Changing a minibinder for a tetratricopeptide repeat protein

The target is a tetratricopeptide repeat-containing protein from Filimonas.

Target sequence: MKNTARFQHAFEAANDNNNHEAAIELYNLEIINDPNNYVAWNNRGISRVQLGIEQENRDLILDGISDFRKALEIADKNSIKGHDNAEANLEWANKILTDFD

Starting binder: MSEEELKEEIRELIEQLKKLMREVGKAKDLEEKEEIARQMEEIAEILREKMEELDDDDDEELEDEYYSTMNTVMNQIKVFRKELKRSFPSSQ

Predicted structure:
Amino acid sequence: MKNTARFQHAFEAANDNNNHEAAIELYNLEIINDPNNYVAWNNRGISRVQLGIEQENRDLILDGISDFRKALEIADKNSIKGHDNAEANLEWANKILTDFD
Amino acid sequence: MSEEELKEEIRELIEQLKKLMREVGKAKDLEEKEEIARQMEEIAEILREKMEELDDDDDEELEDEYYSTMNTVMNQIKVFRKELKRSFPSSQ
């Protein structure tokens, strides 16, 4: 199986098709397969916050924040260079949550 | 170009995008943000093309850095473009 297929369909759903529901479902499967994969947590968080904005659904924004914190926890524990991506996303999501309130 | 050289170019482009993300976060006006976002968009397109050229690679760390960084960058570009449209709506 081609490694690029791990995230490619979810990435295309979110970014090419603006289909965050599909992206979330695909990232759910990746998290089941590997709960320590920081990429799936980080990227699901992005789609959850975007879907939350689209649907005016505060709980989805909170779910995305939780995903970013999990990605950050995994990155910090394993000294992964992706730490900066999770921090940037968490800052963005917290701002969105503030505007929601 | 060898596979190792292509991977090194991909890593350099990823690091350039991360640098630009930090710069756009510090930018104080929309003109500066717009220029940085334009550069991010240009580099992201090049990076996507080069990643497509990299066939069946077992380098999971590179793949992970690519997909986390690209999704983050693509989202930031969308957010900034939406912010810019709100600032200059008459041309839309």

All structures are modelled and all binding effects predicted from them, not measured.

What do the binder changes E60Q, N71L and T72Y do?

Result: The variant ranks far worse than the start. Binder Asn71 originally hydrogen-bonds to target Asn15 and Asn43, and binder Thr72 to target Asn89. Bulkier replacements may crowd this face of helix 3, but no reliable pose is available to confirm it.

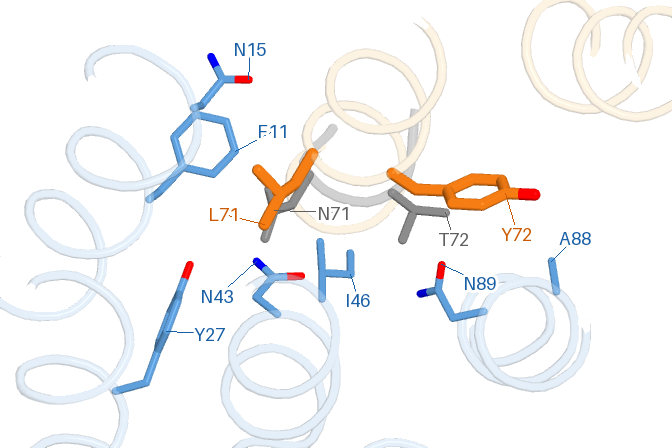
N71L and T72Y near target Phe11, Asn43 and Asn89, with old side chains gray, new ones orange and target residues blue. These views use one predicted model apiece and draw its polar contacts as dashes; some don't hold up in repeat predictions, and the text doesn't count them.

How do Y67I, S68I and N75H fare?

Result: Predicted binding is far worse. In the starting design, binder Tyr67 rests against target Phe7, Gln8 and Phe11, while binder Ser68 and Asn75 supply hydrogen bonds. The variant cannot be placed with confidence, so the cause stays unclear.

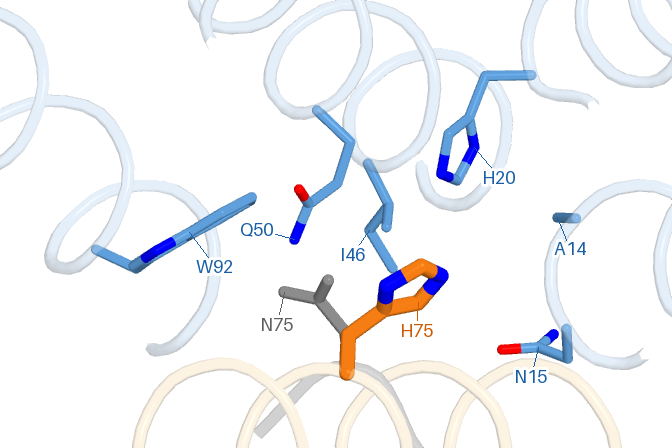
N75H laid onto the earlier design's pose, near target Ile46, Gln50 and Trp92.

What follows from D58N, E60Q and N75Q?

Result: This is a poorer predicted binder. Binder Gln75 keeps the hydrogen bond to target Gln50 and reaches target Asn15, but leaves target Trp92. The other changed positions hardly meet the target. Added hydrogen bonds evidently do not guarantee a better prediction.

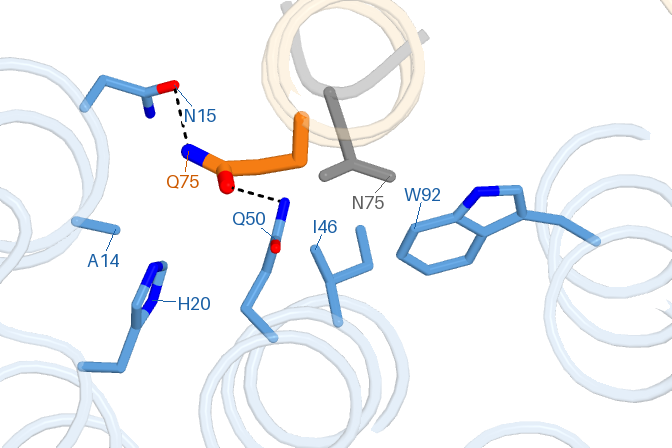
N75Q with target Asn15, Gln50 and Trp92.

What about G25V, K26R and N71A?

Result: The variant ranks better and becomes the best design so far, carrying all three changes forward. Binder Ala71 gives up asparagine's hydrogen bonds and only grazes target Phe11, Asn15, Asn43 and Ile46. A small side chain may let helix 3 settle more comfortably. However, binder Val25 now brushes target Glu91, so alanine cannot take sole credit. Binder Arg26 makes no lasting contact.

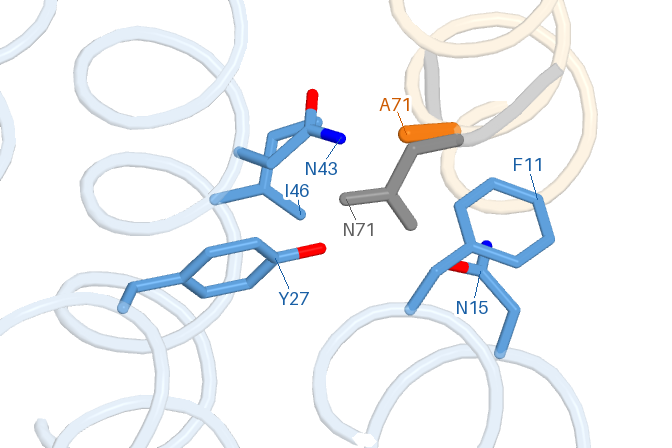
N71A with target Phe11, Asn15, Asn43 and Ile46.

How does the design respond to R48S, E65Q and Y67L?

Result: It is predicted to bind far worse. Binder Leu67 still meets target Phe7 and Phe11 but loses target Asn3. Leucine probably fits these aromatic neighbours less well than a flat ring does. Binder positions 48 and 65 have little contact to lose.

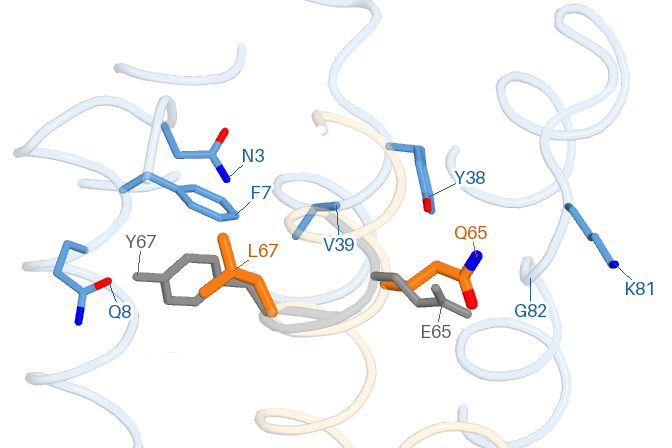
Y67L and E65Q with target Asn3, Phe7, Tyr38 and Lys81.

What happens with K18R, R48F and A71Y?

Result: The changes are expected to reduce affinity greatly. Binder Tyr71 reaches target Ala14 and Tyr27 and hydrogen-bonds to target Ser47. Yet the pose shifts, and binder Thr72 loses its packing against target Asn85 and Asn89, suggesting that the large ring displaces the helix.

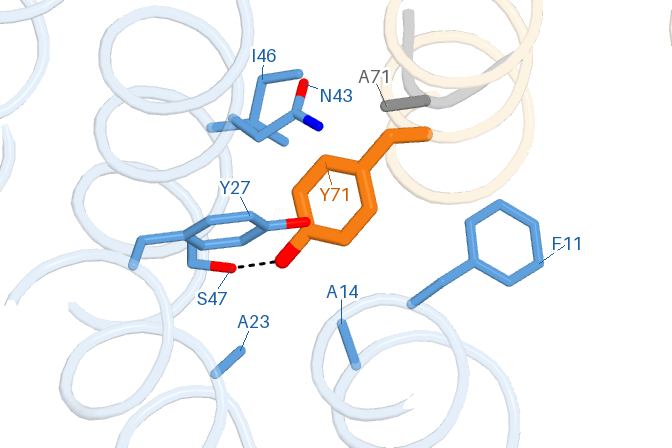
A71Y with target Ala14, Tyr27 and Ser47.

Where do E61W, A71G and T72V lead?

Result: They give a much poorer predicted binder. Binder Val72 resembles threonine in shape but lacks its hydroxyl, and the hydrogen bond to target Asn89 disappears. Binder Gly71 keeps alanine's faint contacts but may destabilize the helix, while binder Trp61 merely skims target Lys81.

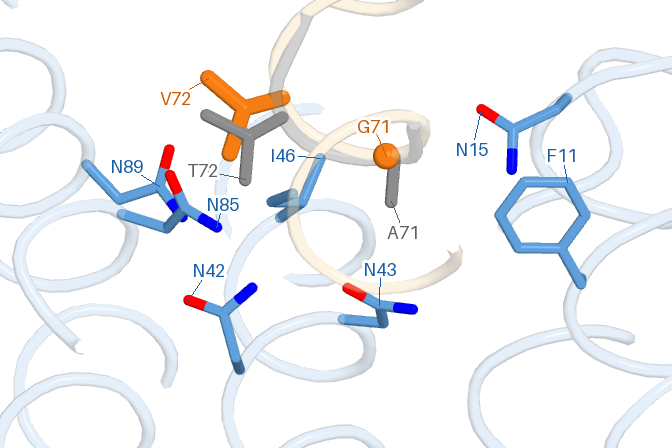
T72V and A71G with target Asn43, Asn85 and Asn89.

What is the effect of K18F, E63I and D64N?

Result: The variant is predicted to bind better, and all three changes join the best design so far. On helix 1, binder Phe18 lies against target Lys81, Asp84 and Asn85, which lysine scarcely reached. On helix 3, binder Ile63 trades a hydrogen bond for packing against target Asn3, Thr4 and Phe7. Binder Asn64 stays on target Tyr38 and Val39, losing a bond to the backbone of target Met1. Broader nonpolar contact plausibly helps, though no change is isolated.

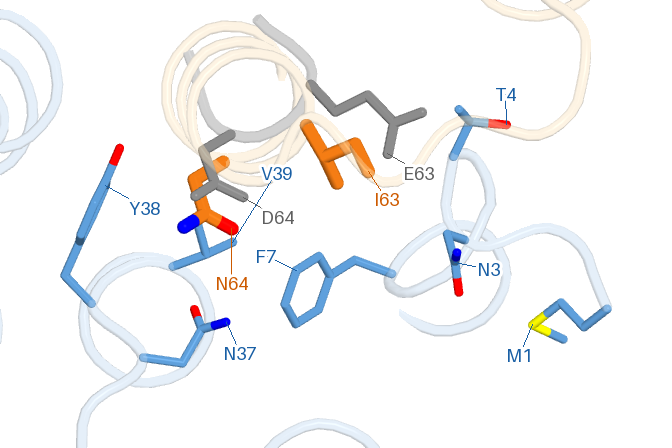
D64N and E63I with target Thr4, Phe7, Tyr38 and Val39.

How do F18W, L54A and N75M compare?

Result: The variant ranks far worse. Binder Trp18 retains only target Lys81, and binder Ala54, in a loop, lets go of target Lys2 and Thr4. Binder Met75 preserves packing against target Ile46 and Trp92 but lacks the amide that bonded to target Gln50. Each loss may contribute.

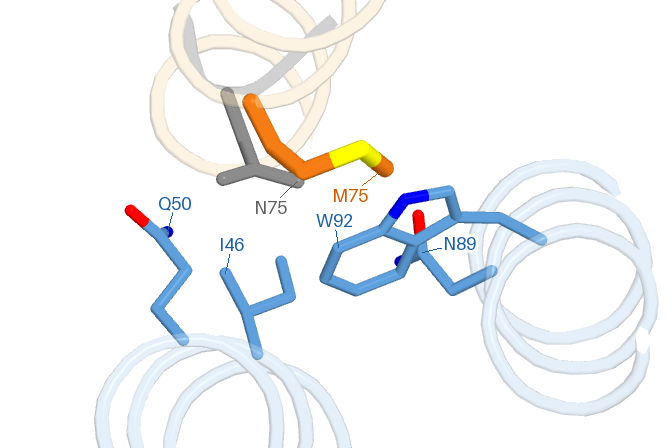
N75M with target Ile46, Gln50 and Trp92.

What comes of S68F, A71Y and M74N?

Result: A large reduction in affinity is expected. Binder Phe68 spreads over target Tyr38 and Val39 but forfeits serine's hydrogen bond to target Asn85. Binder Asn74 loses methionine's contact with target Phe11. Binder Tyr71 again adds contacts, but the new rings may be too bulky here.

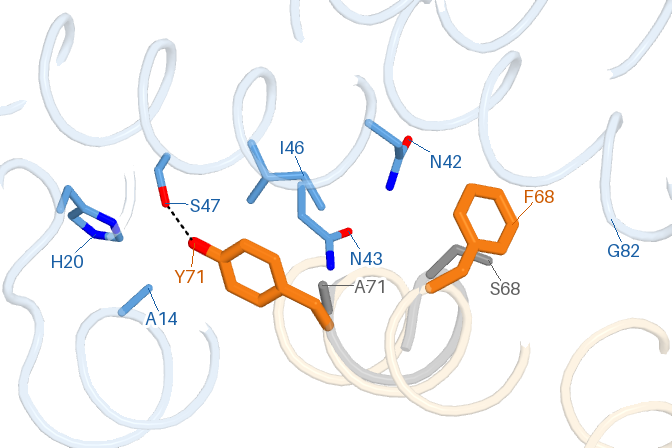
S68F and A71Y with target His20, Asn42, Asn43 and Ser47.

What if the changes are E65L, Y67L and N75L?

Result: The design is predicted to bind much worse. The pose moves, and binder Leu67 keeps only target Thr4 from tyrosine's broad patch. Binder Leu65 leaves target Lys81, and binder Leu75 loses target Gln50 and Trp92. Hydrophobicity seems a poor substitute for matching shape and polarity.

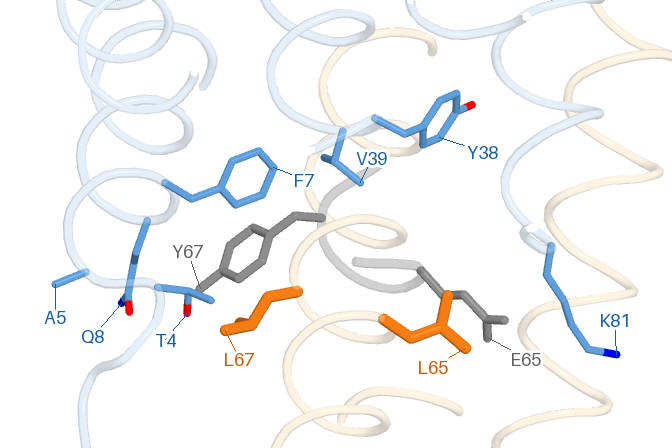
Y67L and E65L with target Thr4, Phe7, Gln8 and Lys81.

How do D57N, A71G and T72N turn out?

Result: This combination ranks far worse. Binder Asn72 keeps hydrogen bonds to target Asn42 and Asn89 and adds bonding to target Asn85, but loses packing against target Asn89. Binder Gly71 lacks the methyl group that met target Asn43, and binder Leu54 disengages. Looser packing and glycine's flexibility may outweigh the polar gains.

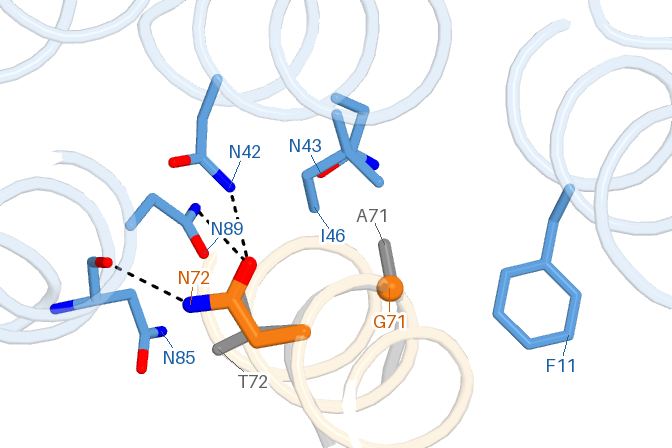
T72N and A71G with target Asn42, Asn43, Asn85 and Asn89.

What do D57E, Y67N and K78R produce?

Result: The variant is a far poorer predicted binder. Binder Asn67 holds only target Phe7, losing tyrosine's other packing and its hydrogen bonds. That seems the likeliest cause, since binder Arg78 simply moves a hydrogen bond from the backbone of target Asn15 to that of target Ala14.

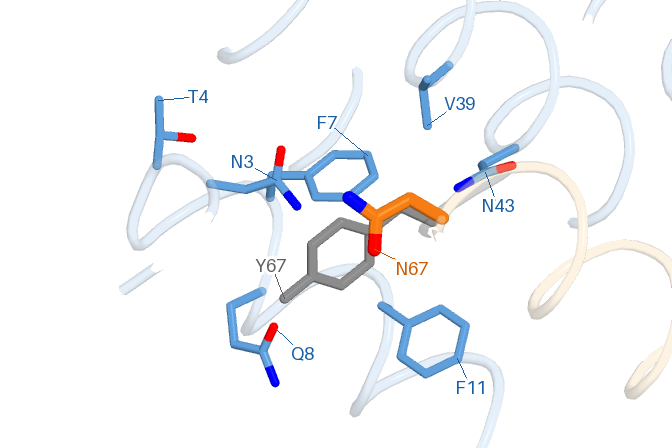
Y67N with target Thr4, Phe7, Gln8 and Phe11.

How does a variant with F18I, D57H and K78N fare?

Result: It ranks worse. Binder Ile18 covers target Lys81 and Asp84 but misses target Asn85, and binder Asn78 loses lysine's hydrogen bond to the backbone of target Asn15. Both replacements may be too short. Binder His57 has no stable partner.

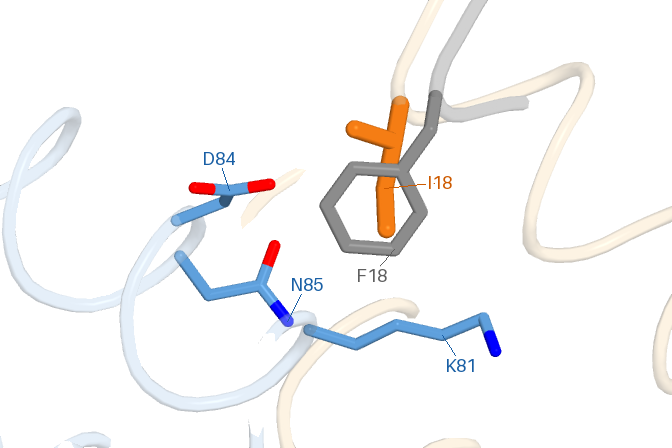
F18I with target Lys81, Asp84 and Asn85.

What about R48K, E60I and Y67F?

Result: These are expected to reduce affinity. Binder Phe67 preserves most ring packing but, lacking the hydroxyl, loses hydrogen bonds to target Gln8 and the backbone of target Thr4. Binder Lys48 loses arginine's salt bridge with target Asp16 and contact with target Phe11. The setback is milder than in variants lacking the ring, which suggests the ring matters.

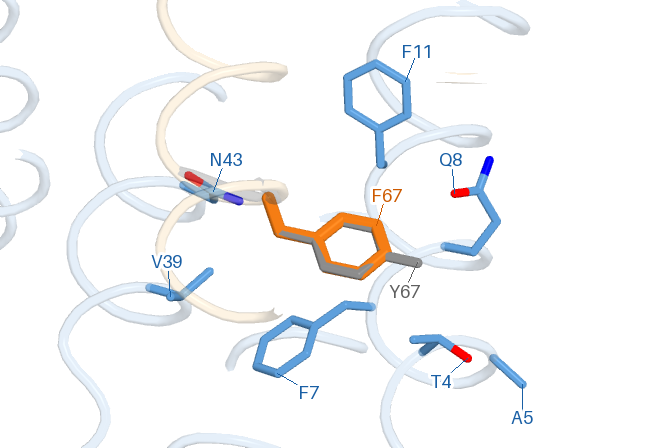
Y67F with target Thr4, Phe7, Gln8 and Phe11.

What happens with M51S, Y67Q and A71F?

Result: Predicted binding is far worse. The changes remove the binder's methionine beside target Thr4 and its ring beside target Phe7, while adding bulk near target Asn43. Lost packing and crowding are plausible, but there is no dependable pose to inspect.

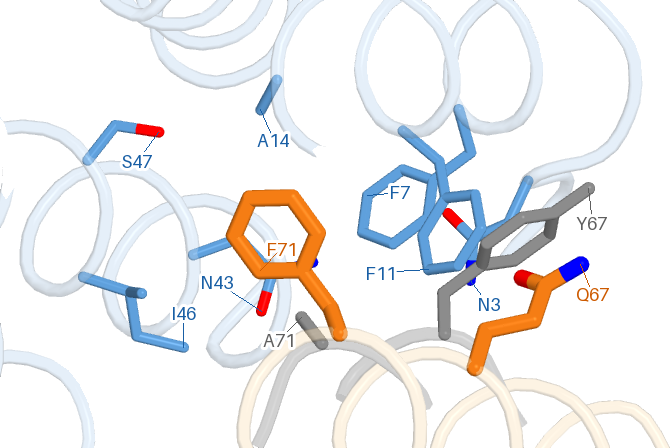
Y67Q and A71F with target Phe7, Phe11 and Asn43.

The best design overall carries K18F, G25V, K26R, E63I, D64N and N71A. It ranks far better than the start, and its interface is modelled with confidence.

Final binder: MSEEELKEEIRELIEQLFKLMREVVRAKDLEEKEEIARQMEEIAEILREKMEELDDDDDEELINEYYSTMATVMNQIKVFRKELKRSFPSSQ

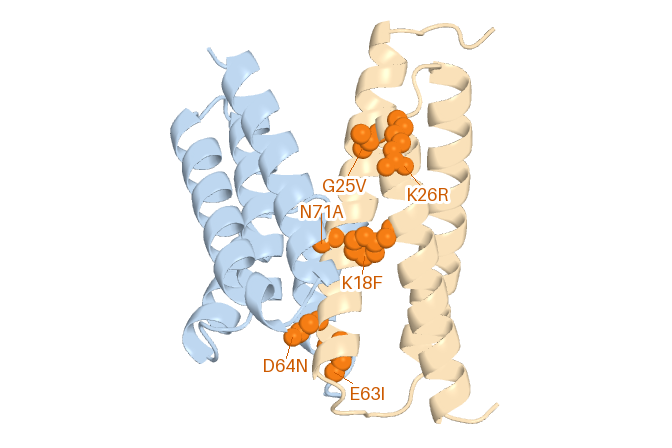
The whole final complex, with the target pale blue, the binder pale orange and side chains that differ from the start as orange spheres.

The predictions favor an interface carried by binder helix 3. Its Tyr67 lays a ring against target Phe7 and Phe11 and offers a hydroxyl for hydrogen bonding. Small, polar Ser68 and Thr72 on the binder suit target Asn85 and Asn89, while binder Asn75 pairs with target Gln50 and binder Lys78 reaches the target backbone. Alanine is the favored choice tried at binder position 71.

Around this core, the predictions favor nonpolar packing from binder Phe18, Leu54 and Ile63, with binder Arg48 opposite target Asp16. Because the changes come in groups, these individual preferences are inferences. They argue against bulk at binder positions 68 and 71, glycine at 71, losing the ring at 67, and trading the polar groups at 72 and 75 for purely hydrophobic ones.